Designing a minibinder against a Knr4/Smi1-like protein

A leucine sits at the very end of the target chain, offering both a greasy side chain and backbone atoms free to hydrogen-bond. Nearby lie a tryptophan, histidines and several acidic residues. The target is a Knr4/Smi1-like domain-containing protein from Streptomycetaceae, and the binder is an 89-residue minibinder that faces it with its second and third helices.

Target sequence: MNDGLPDGWTIERVRSVSGDAEAVPLSLERLVVLEEHGRADYTPLRPDVILSFHGLCLVQADDDWFMGDLGTDGSIICWSSYGTDLGEAIQGL

Starting binder: DDSVREILRRLLEFAIAMKEELERLLSSSSDASREAYEALLNIALRWIRRVEEMLENGASEEEVERFEFQFRHSMRFIARKIEEIAQSQ

Computed backbone of the complex, before any changes:
Amino acid sequence: MNDGLPDGWTIERVRSVSGDAEAVPLSLERLVVLEEHGRADYTPLRPDVILSFHGLCLVQADDDWFMGDLGTDGSIICWSSYGTDLGEAIQGL
Amino acid sequence: DDSVREILRRLLEFAIAMKEELERLLSSSSDASREAYEALLNIALRWIRRVEEMLENGASEEEVERFEFQFRHSMRFIARKIEEIAQSQ
């Protein structure tokens, strides 16, 4: 079962490639926004997949992967993007 | 250029300081906190490698600005997570 992950990916592969045996998918029922360098306002994202690596997150929205951190209120503020390849996004952790 | 390299050197010093702090925390950590501190240490180690590579290869001002923005967010995450772990002990 791929949990909405791209073809060829499983949570087991995510854990292996990232080196984080506790990586987990998160519920999509949360506020996710993007903070862009040089902009005052956050841009809402509509996540299709959220992966958490001890609270550092990778979020897929509109086929792109973003990196952000999970706040104590359950929201995620993303601040980096890595294009469409999950493997490249994991290298950015 | 000298300003780009000075920025990168400061980022490297910060990342090394964070690595050293995480190593001290890990050496005194409980079993419950151990995996979390290890994950944070790995982030710091990857940033050290990335800064060293950028110093070696060179980068444009624009690349360094984006890089610094990402670096600052990762370090804030590490610092916040350290505080969270300390408060839970």

All the structures and binding outcomes here come from computation, and none has been measured. Each candidate edits the binder and is compared with the parent sequence, the best design up to that point.

1. In helix 3, F69 rests against the target's E35, H37 and W79, and H73 also touches W79. Do F69H and H73K together reduce the binder's predicted affinity? Yes, sharply, and no reliable binding arrangement emerges. Both replacements are more polar and may cover the tryptophan poorly, though either could be responsible.

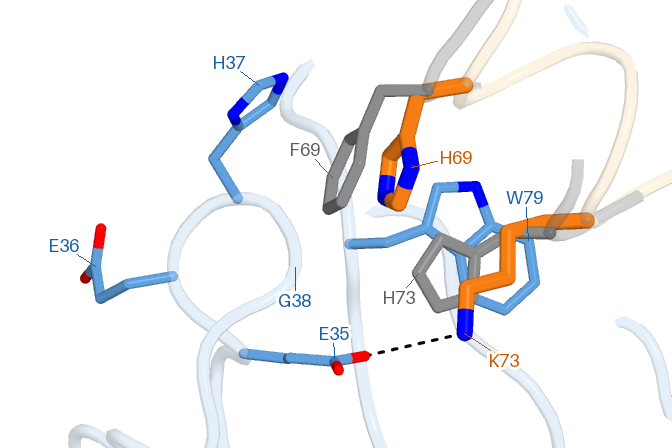
F69H and H73K near the target's E35, H37 and W79, with old side chains gray, new ones orange and target residues blue. Each close-up shows one of several predicted models, with close polar atoms joined by dashes; some don't hold up in repeat predictions, and the text doesn't count them.

2. I43F enlarges a helix 2 residue lying against the target's L56, while F69L replaces the ring beside its H37 and W79. Is this a stronger or a weaker candidate? Much weaker, the prediction suggests, with no settled placement on the target. Both positions stay hydrophobic, so shape may matter as well as greasiness.

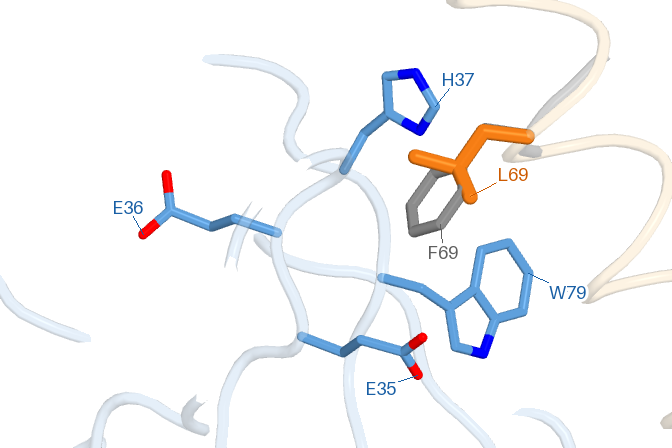
F69L laid onto the parent's pose, near the target's E35, H37 and W79.

3. R50, in helix 2, hydrogen-bonds to the backbone of the target's Q91, G92 and L93. Where does R50Y stand relative to the parent sequence in predicted binding? Far behind, without a dependable pose. Arginine can donate hydrogen bonds to several backbone oxygens at once, which tyrosine's lone hydroxyl probably cannot match.

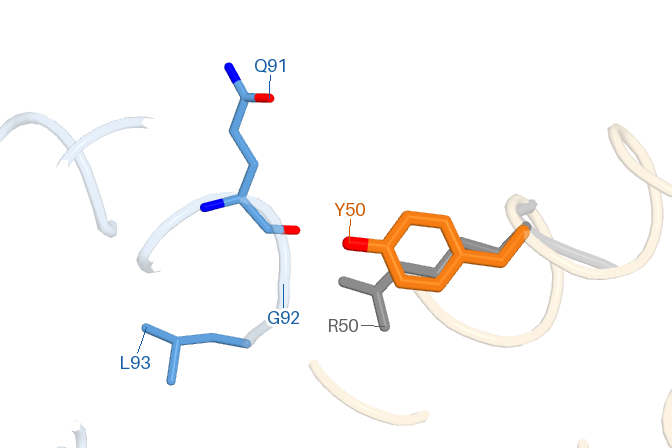
R50Y laid onto the parent's pose, near the target's Q91, G92 and L93.

4. I43V trims the side chain touching the target's L56, and F77K replaces a helix 3 ring lying on its G55, L56 and D69. What happens to predicted binding? It gets much weaker, and the binder's position becomes uncertain. Lysine might pair with that aspartate, but together the edits probably strip hydrophobic cover from the leucine.

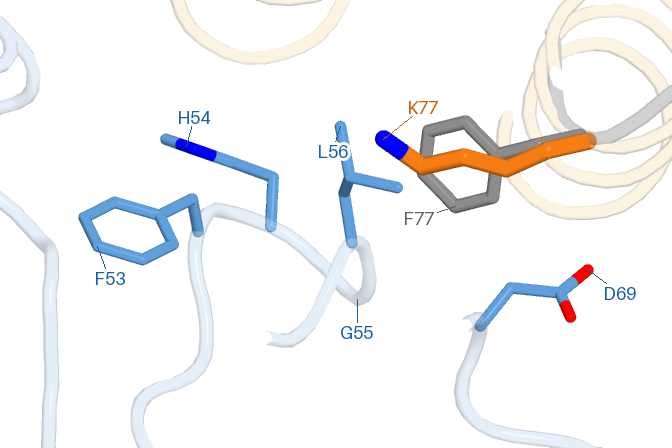
F77K laid onto the parent's pose, near the target's G55, L56 and D69.

5. F77S alone replaces the same ring over the target's G55, L56 and D69. Does it reduce the modelled affinity? Yes, greatly, leaving no trustworthy pose. A tiny polar serine is probably a poor partner for the leucine.

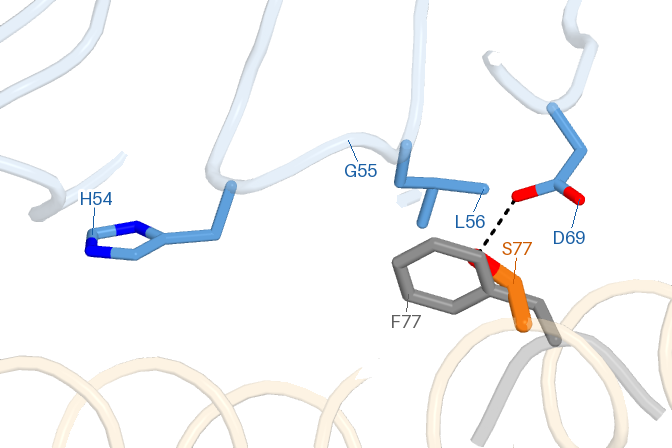
F77S beside the target's H54, G55, L56 and D69.

6. The binder's E35, in helix 2, lies against the target's E22. Would E35A be a stronger or a weaker candidate? Much stronger, by the prediction, and it becomes the parent sequence. Alanine still touches that glutamate, and the likely benefit is that two negative charges no longer sit side by side.

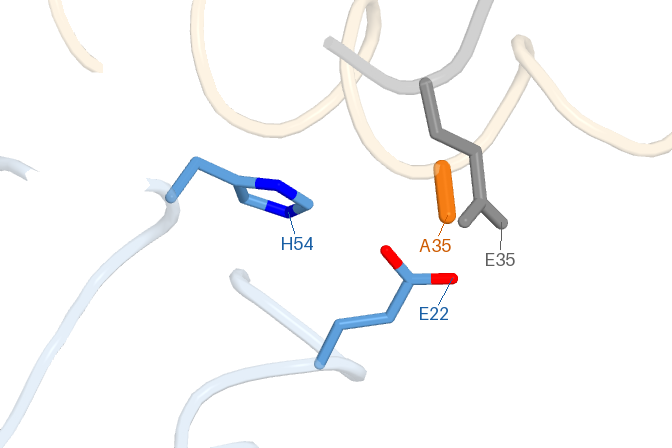
E35A beside the target's E22 and H54.

7. In this parent sequence, F69 contacts the target's W79, and F77 its H54, G55 and L56. Where does the candidate with F69Y and F77V stand in predicted binding? Ahead, so both edits carry forward. Y69 hydrogen-bonds to the target's E35 and lies against its H37 and W79, while V77 meets its L56 and D69. Tyrosine keeps a ring and adds a polar partner, and valine stays hydrophobic, but neither can be credited alone.

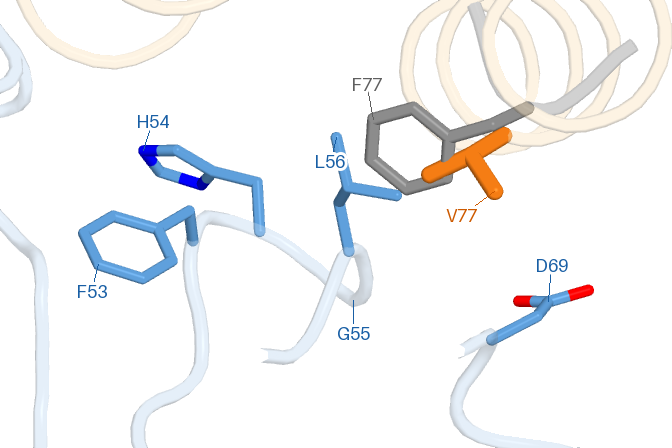
F77V beside the target's H54, G55, L56 and D69.

8. W47, in helix 2, makes no lasting contact with the target. What happens to modelled binding with W47H? It gets weaker. H47 only grazes the target's G92 and L93. The binder's R46 and Q70 pick up contacts nearby, but its R50 loses hold of the target's Q91 and G92. The tryptophan may help position that arginine.

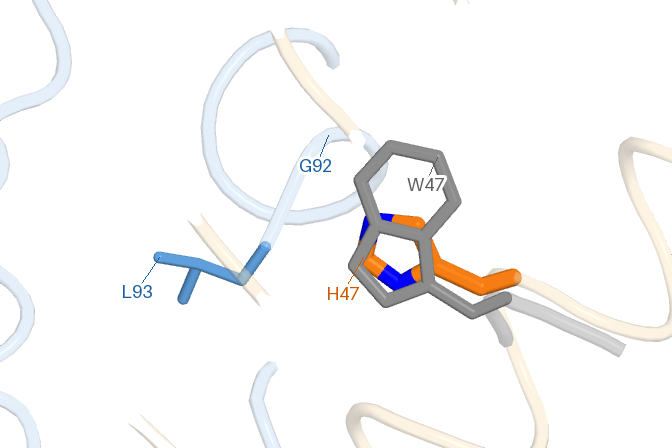
W47H beside the target's G92 and L93.

9. R50S shortens the arginine bonded to the target's last residues, and S74F enlarges a helix 3 serine that just brushes its W79. Does the pair reduce predicted affinity? Yes, severely, and no convincing complex forms. Losing the arginine could be enough, given R50Y, although the new ring may also crowd the interface.

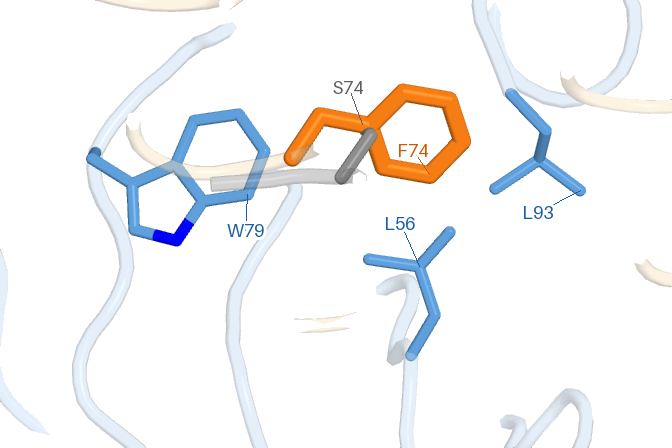
S74F near the target's L56, W79 and L93.

10. A36, in helix 2, lightly touches the target's E22 and H54. Is A36H a stronger or a weaker candidate? Far weaker, according to the model. H36 presses on both residues and hydrogen-bonds to H54, while the binder's A35 loses contact with the target's E22. The larger side chain may wedge this part of the helix away.

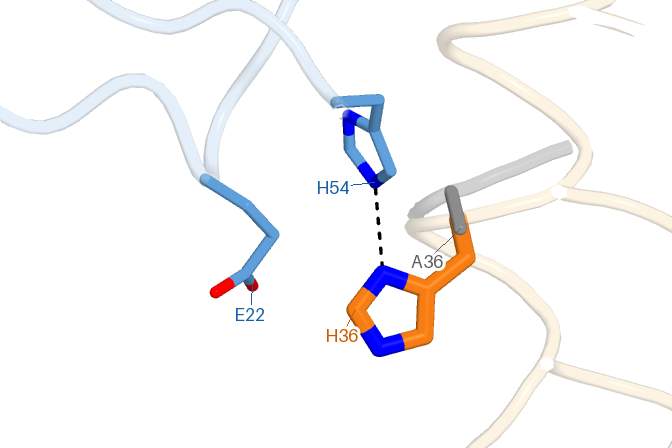
A36H beside the target's E22 and H54.

11. A36S adds only a hydroxyl to that alanine near the target's E22 and H54. Where does it stand in predicted binding? Far behind the parent sequence. S36 gains a hydrogen bond to E22, so the contacts do not explain the drop. Perhaps this spot tolerates little beyond a methyl group.

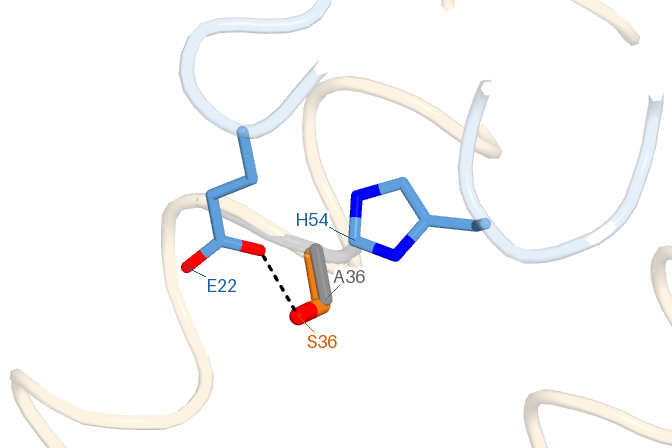
A36S beside the target's E22 and H54.

12. R50D reverses the charge on the side chain holding the backbone of the target's Q91, G92 and L93. What happens to computed binding? It weakens drastically, with no clear pose. Aspartate is short and cannot donate the same hydrogen bonds, and the chain's terminal carboxylate may repel it.

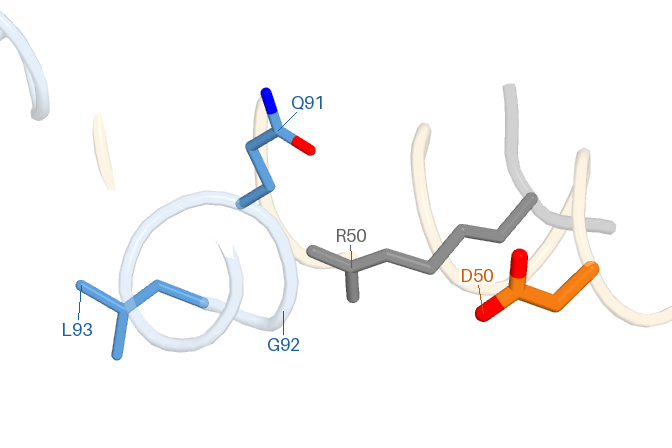
R50D near the target's Q91, G92 and L93.

13. R66, in helix 3, has no persistent partner on the target. Does R66F reduce predicted affinity? No, it raises it, and the edit joins the parent sequence. F66 settles against the target's H37, which the binder's Y69 also touches. A flat, fairly rigid ring probably suits the histidine better than a flexible charged chain.

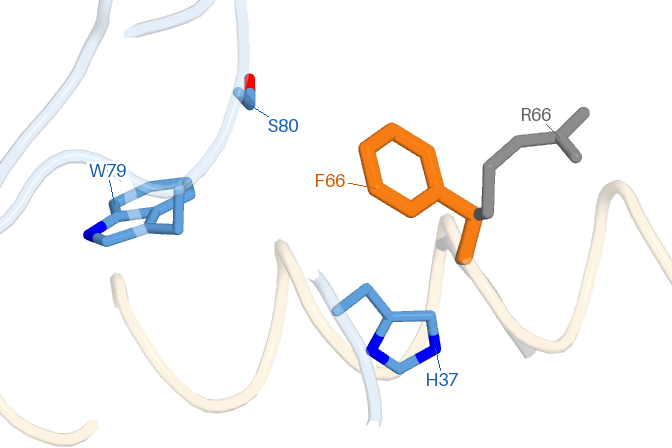
R66F near the target's H37, W79 and S80.

14. A39S alters a helix 2 alanine resting on the target's D20, and W47H again replaces the tryptophan with no regular target contact. Is this a stronger or a weaker candidate? Much weaker, the model indicates. S39 hydrogen-bonds to D20, and H47 skims the target's G92 and L93. Some contacts appear elsewhere, but the binder's R50 loses its bonds to the target's Q91 and L93. This echoes W47H alone, and the serine's share is uncertain.

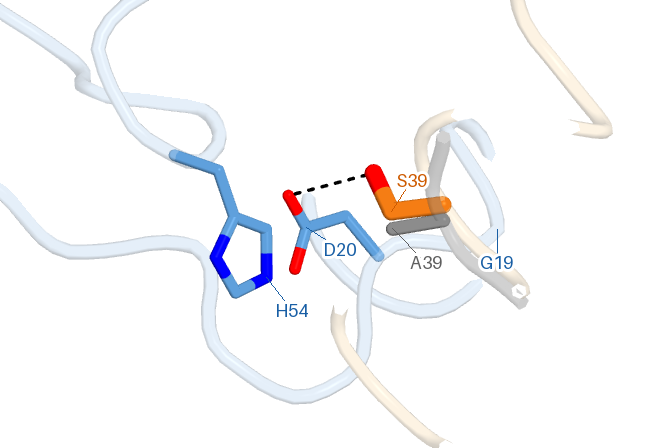
A39S beside the target's G19, D20 and H54.

15. L40, in helix 2, makes slight contact with the target's H54, as does E65, in helix 3, with its H37. Where does the candidate with L40W and E65D stand in predicted binding? Far behind. W40 leans on the histidine, and D65 has no stable contact. The binder's W47 now engages the target's L93, while R46 lets go of that leucine and R50 loses its bond to the target's G92. The added bulk may shift helix 2.

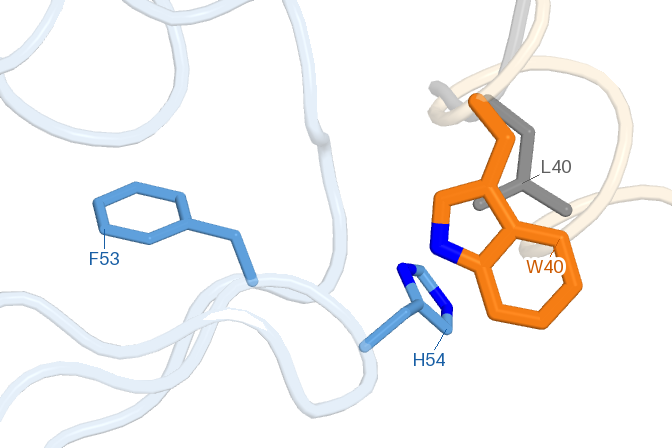
L40W, from the candidate with E65D, beside the target's F53 and H54.

16. L40W now comes alone, replacing the leucine at the edge of the target's H54. What happens to predicted binding? It gets far weaker. W40 again meets the histidine, and the binder's R46 and R50 lose the same bonds. This edit is therefore sufficient for a large drop, probably because its new contact costs the arginines their grip.

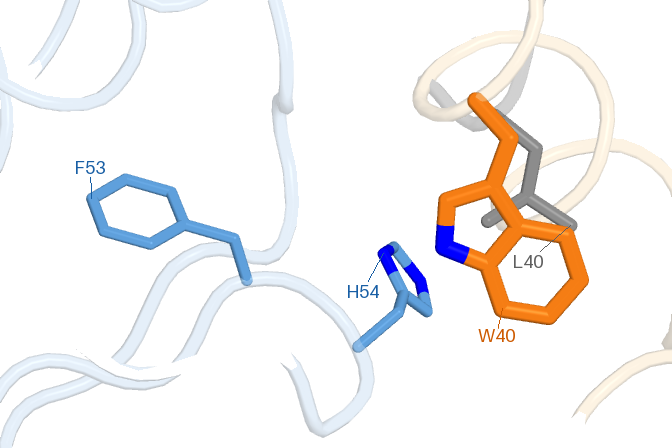
L40W beside the target's F53 and H54.

17. A36L enlarges the alanine near the target's E22 and H54, and E65Q neutralizes the glutamate grazing its H37. Do they reduce the expected affinity? Yes, heavily, and the binder cannot be placed with confidence. Crowding at position 36 would fit the histidine and serine results, though E65Q is not tested separately.

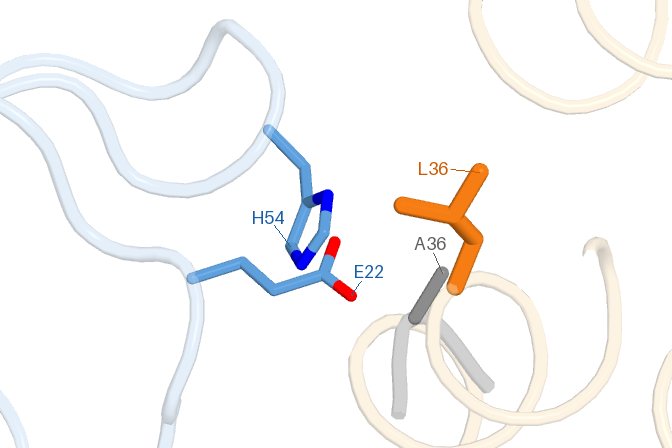
A36L near the target's E22 and H54.

18. R46, in helix 2, hydrogen-bonds to the backbone of the target's S18 and L93 and lies against that leucine. Would R46Q be a stronger or a weaker candidate? Far weaker in the prediction, with no well-defined pose. Glutamine is shorter and uncharged, and probably cannot bridge these two parts of the target.

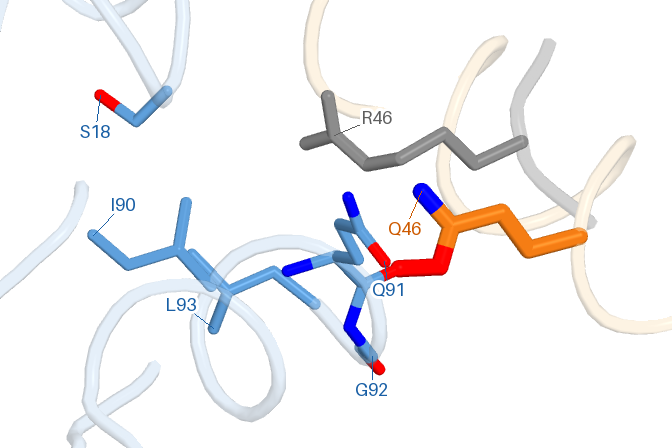
R46Q near the target's S18, G92 and L93.

19. F66 rests on the target's H37. Where does F66W stand relative to the parent sequence in modelled binding? Behind. W66 keeps the histidine and reaches the target's S80, but the binder's Q70 loses its hydrogen bond to that serine. The larger ring may intrude on its neighbor.

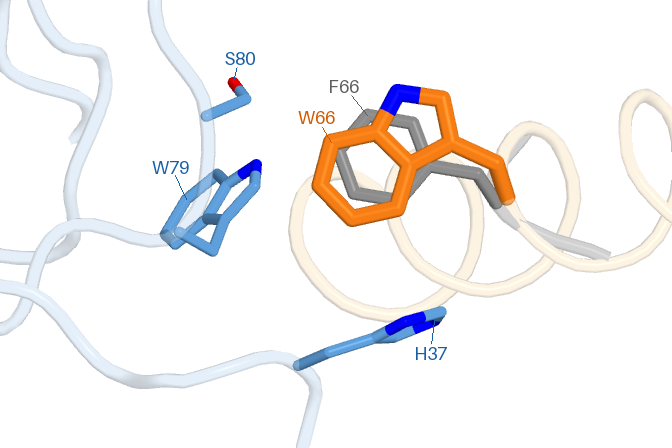
F66W near the target's H37, W79 and S80.

The best design overall is candidate 13, which carries E35A, R66F, F69Y and F77V. It is predicted to bind far better than the starting binder, with a confidently modelled interface.

Final binder: DDSVREILRRLLEFAIAMKEELERLLSSSSDASRAAYEALLNIALRWIRRVEEMLENGASEEEVEFFEYQFRHSMRVIARKIEEIAQSQ

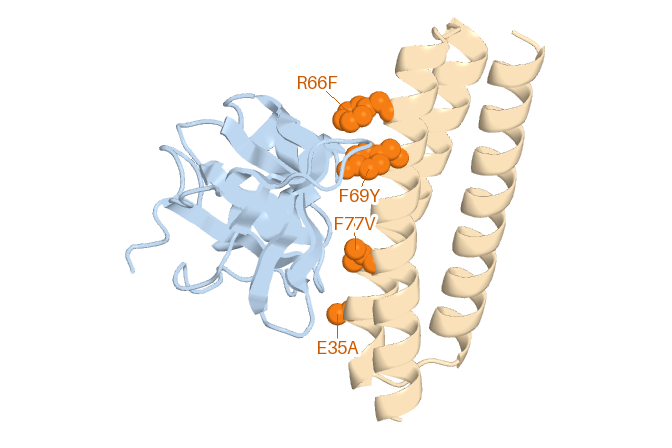
The final complex, with the target pale blue, the binder pale orange and side chains that differ from the start as orange spheres.

On helix 2, the predictions favor arginines at 46 and 50 to hold the backbone at the target's chain end, with I43 against its L93 and W47 retained nearby. Alanine suits 35 and 36 near the target's E22, and A39 and N42 meet its D20 and G19.

On helix 3, they favor phenylalanine at 66 and tyrosine at 69 around the target's H37, with the tyrosine also bonding to its E35. The binder's Y69, Q70 and H73 cover the target's W79, and Q70 bonds to its S80 and Y82. Position 77 appears to need a hydrophobic side chain against the target's L56, and valine serves alongside Y69. Beyond it, the binder's R80 forms a salt bridge with the target's D69, and K81 touches its H54.

The predictions argue against a negative charge at 35, anything larger than alanine at 36, tryptophan at 40 or 66, and a polar residue at 77. Above all, they disfavor replacing R46 or R50, or gaining a contact elsewhere at the cost of their hydrogen bonds.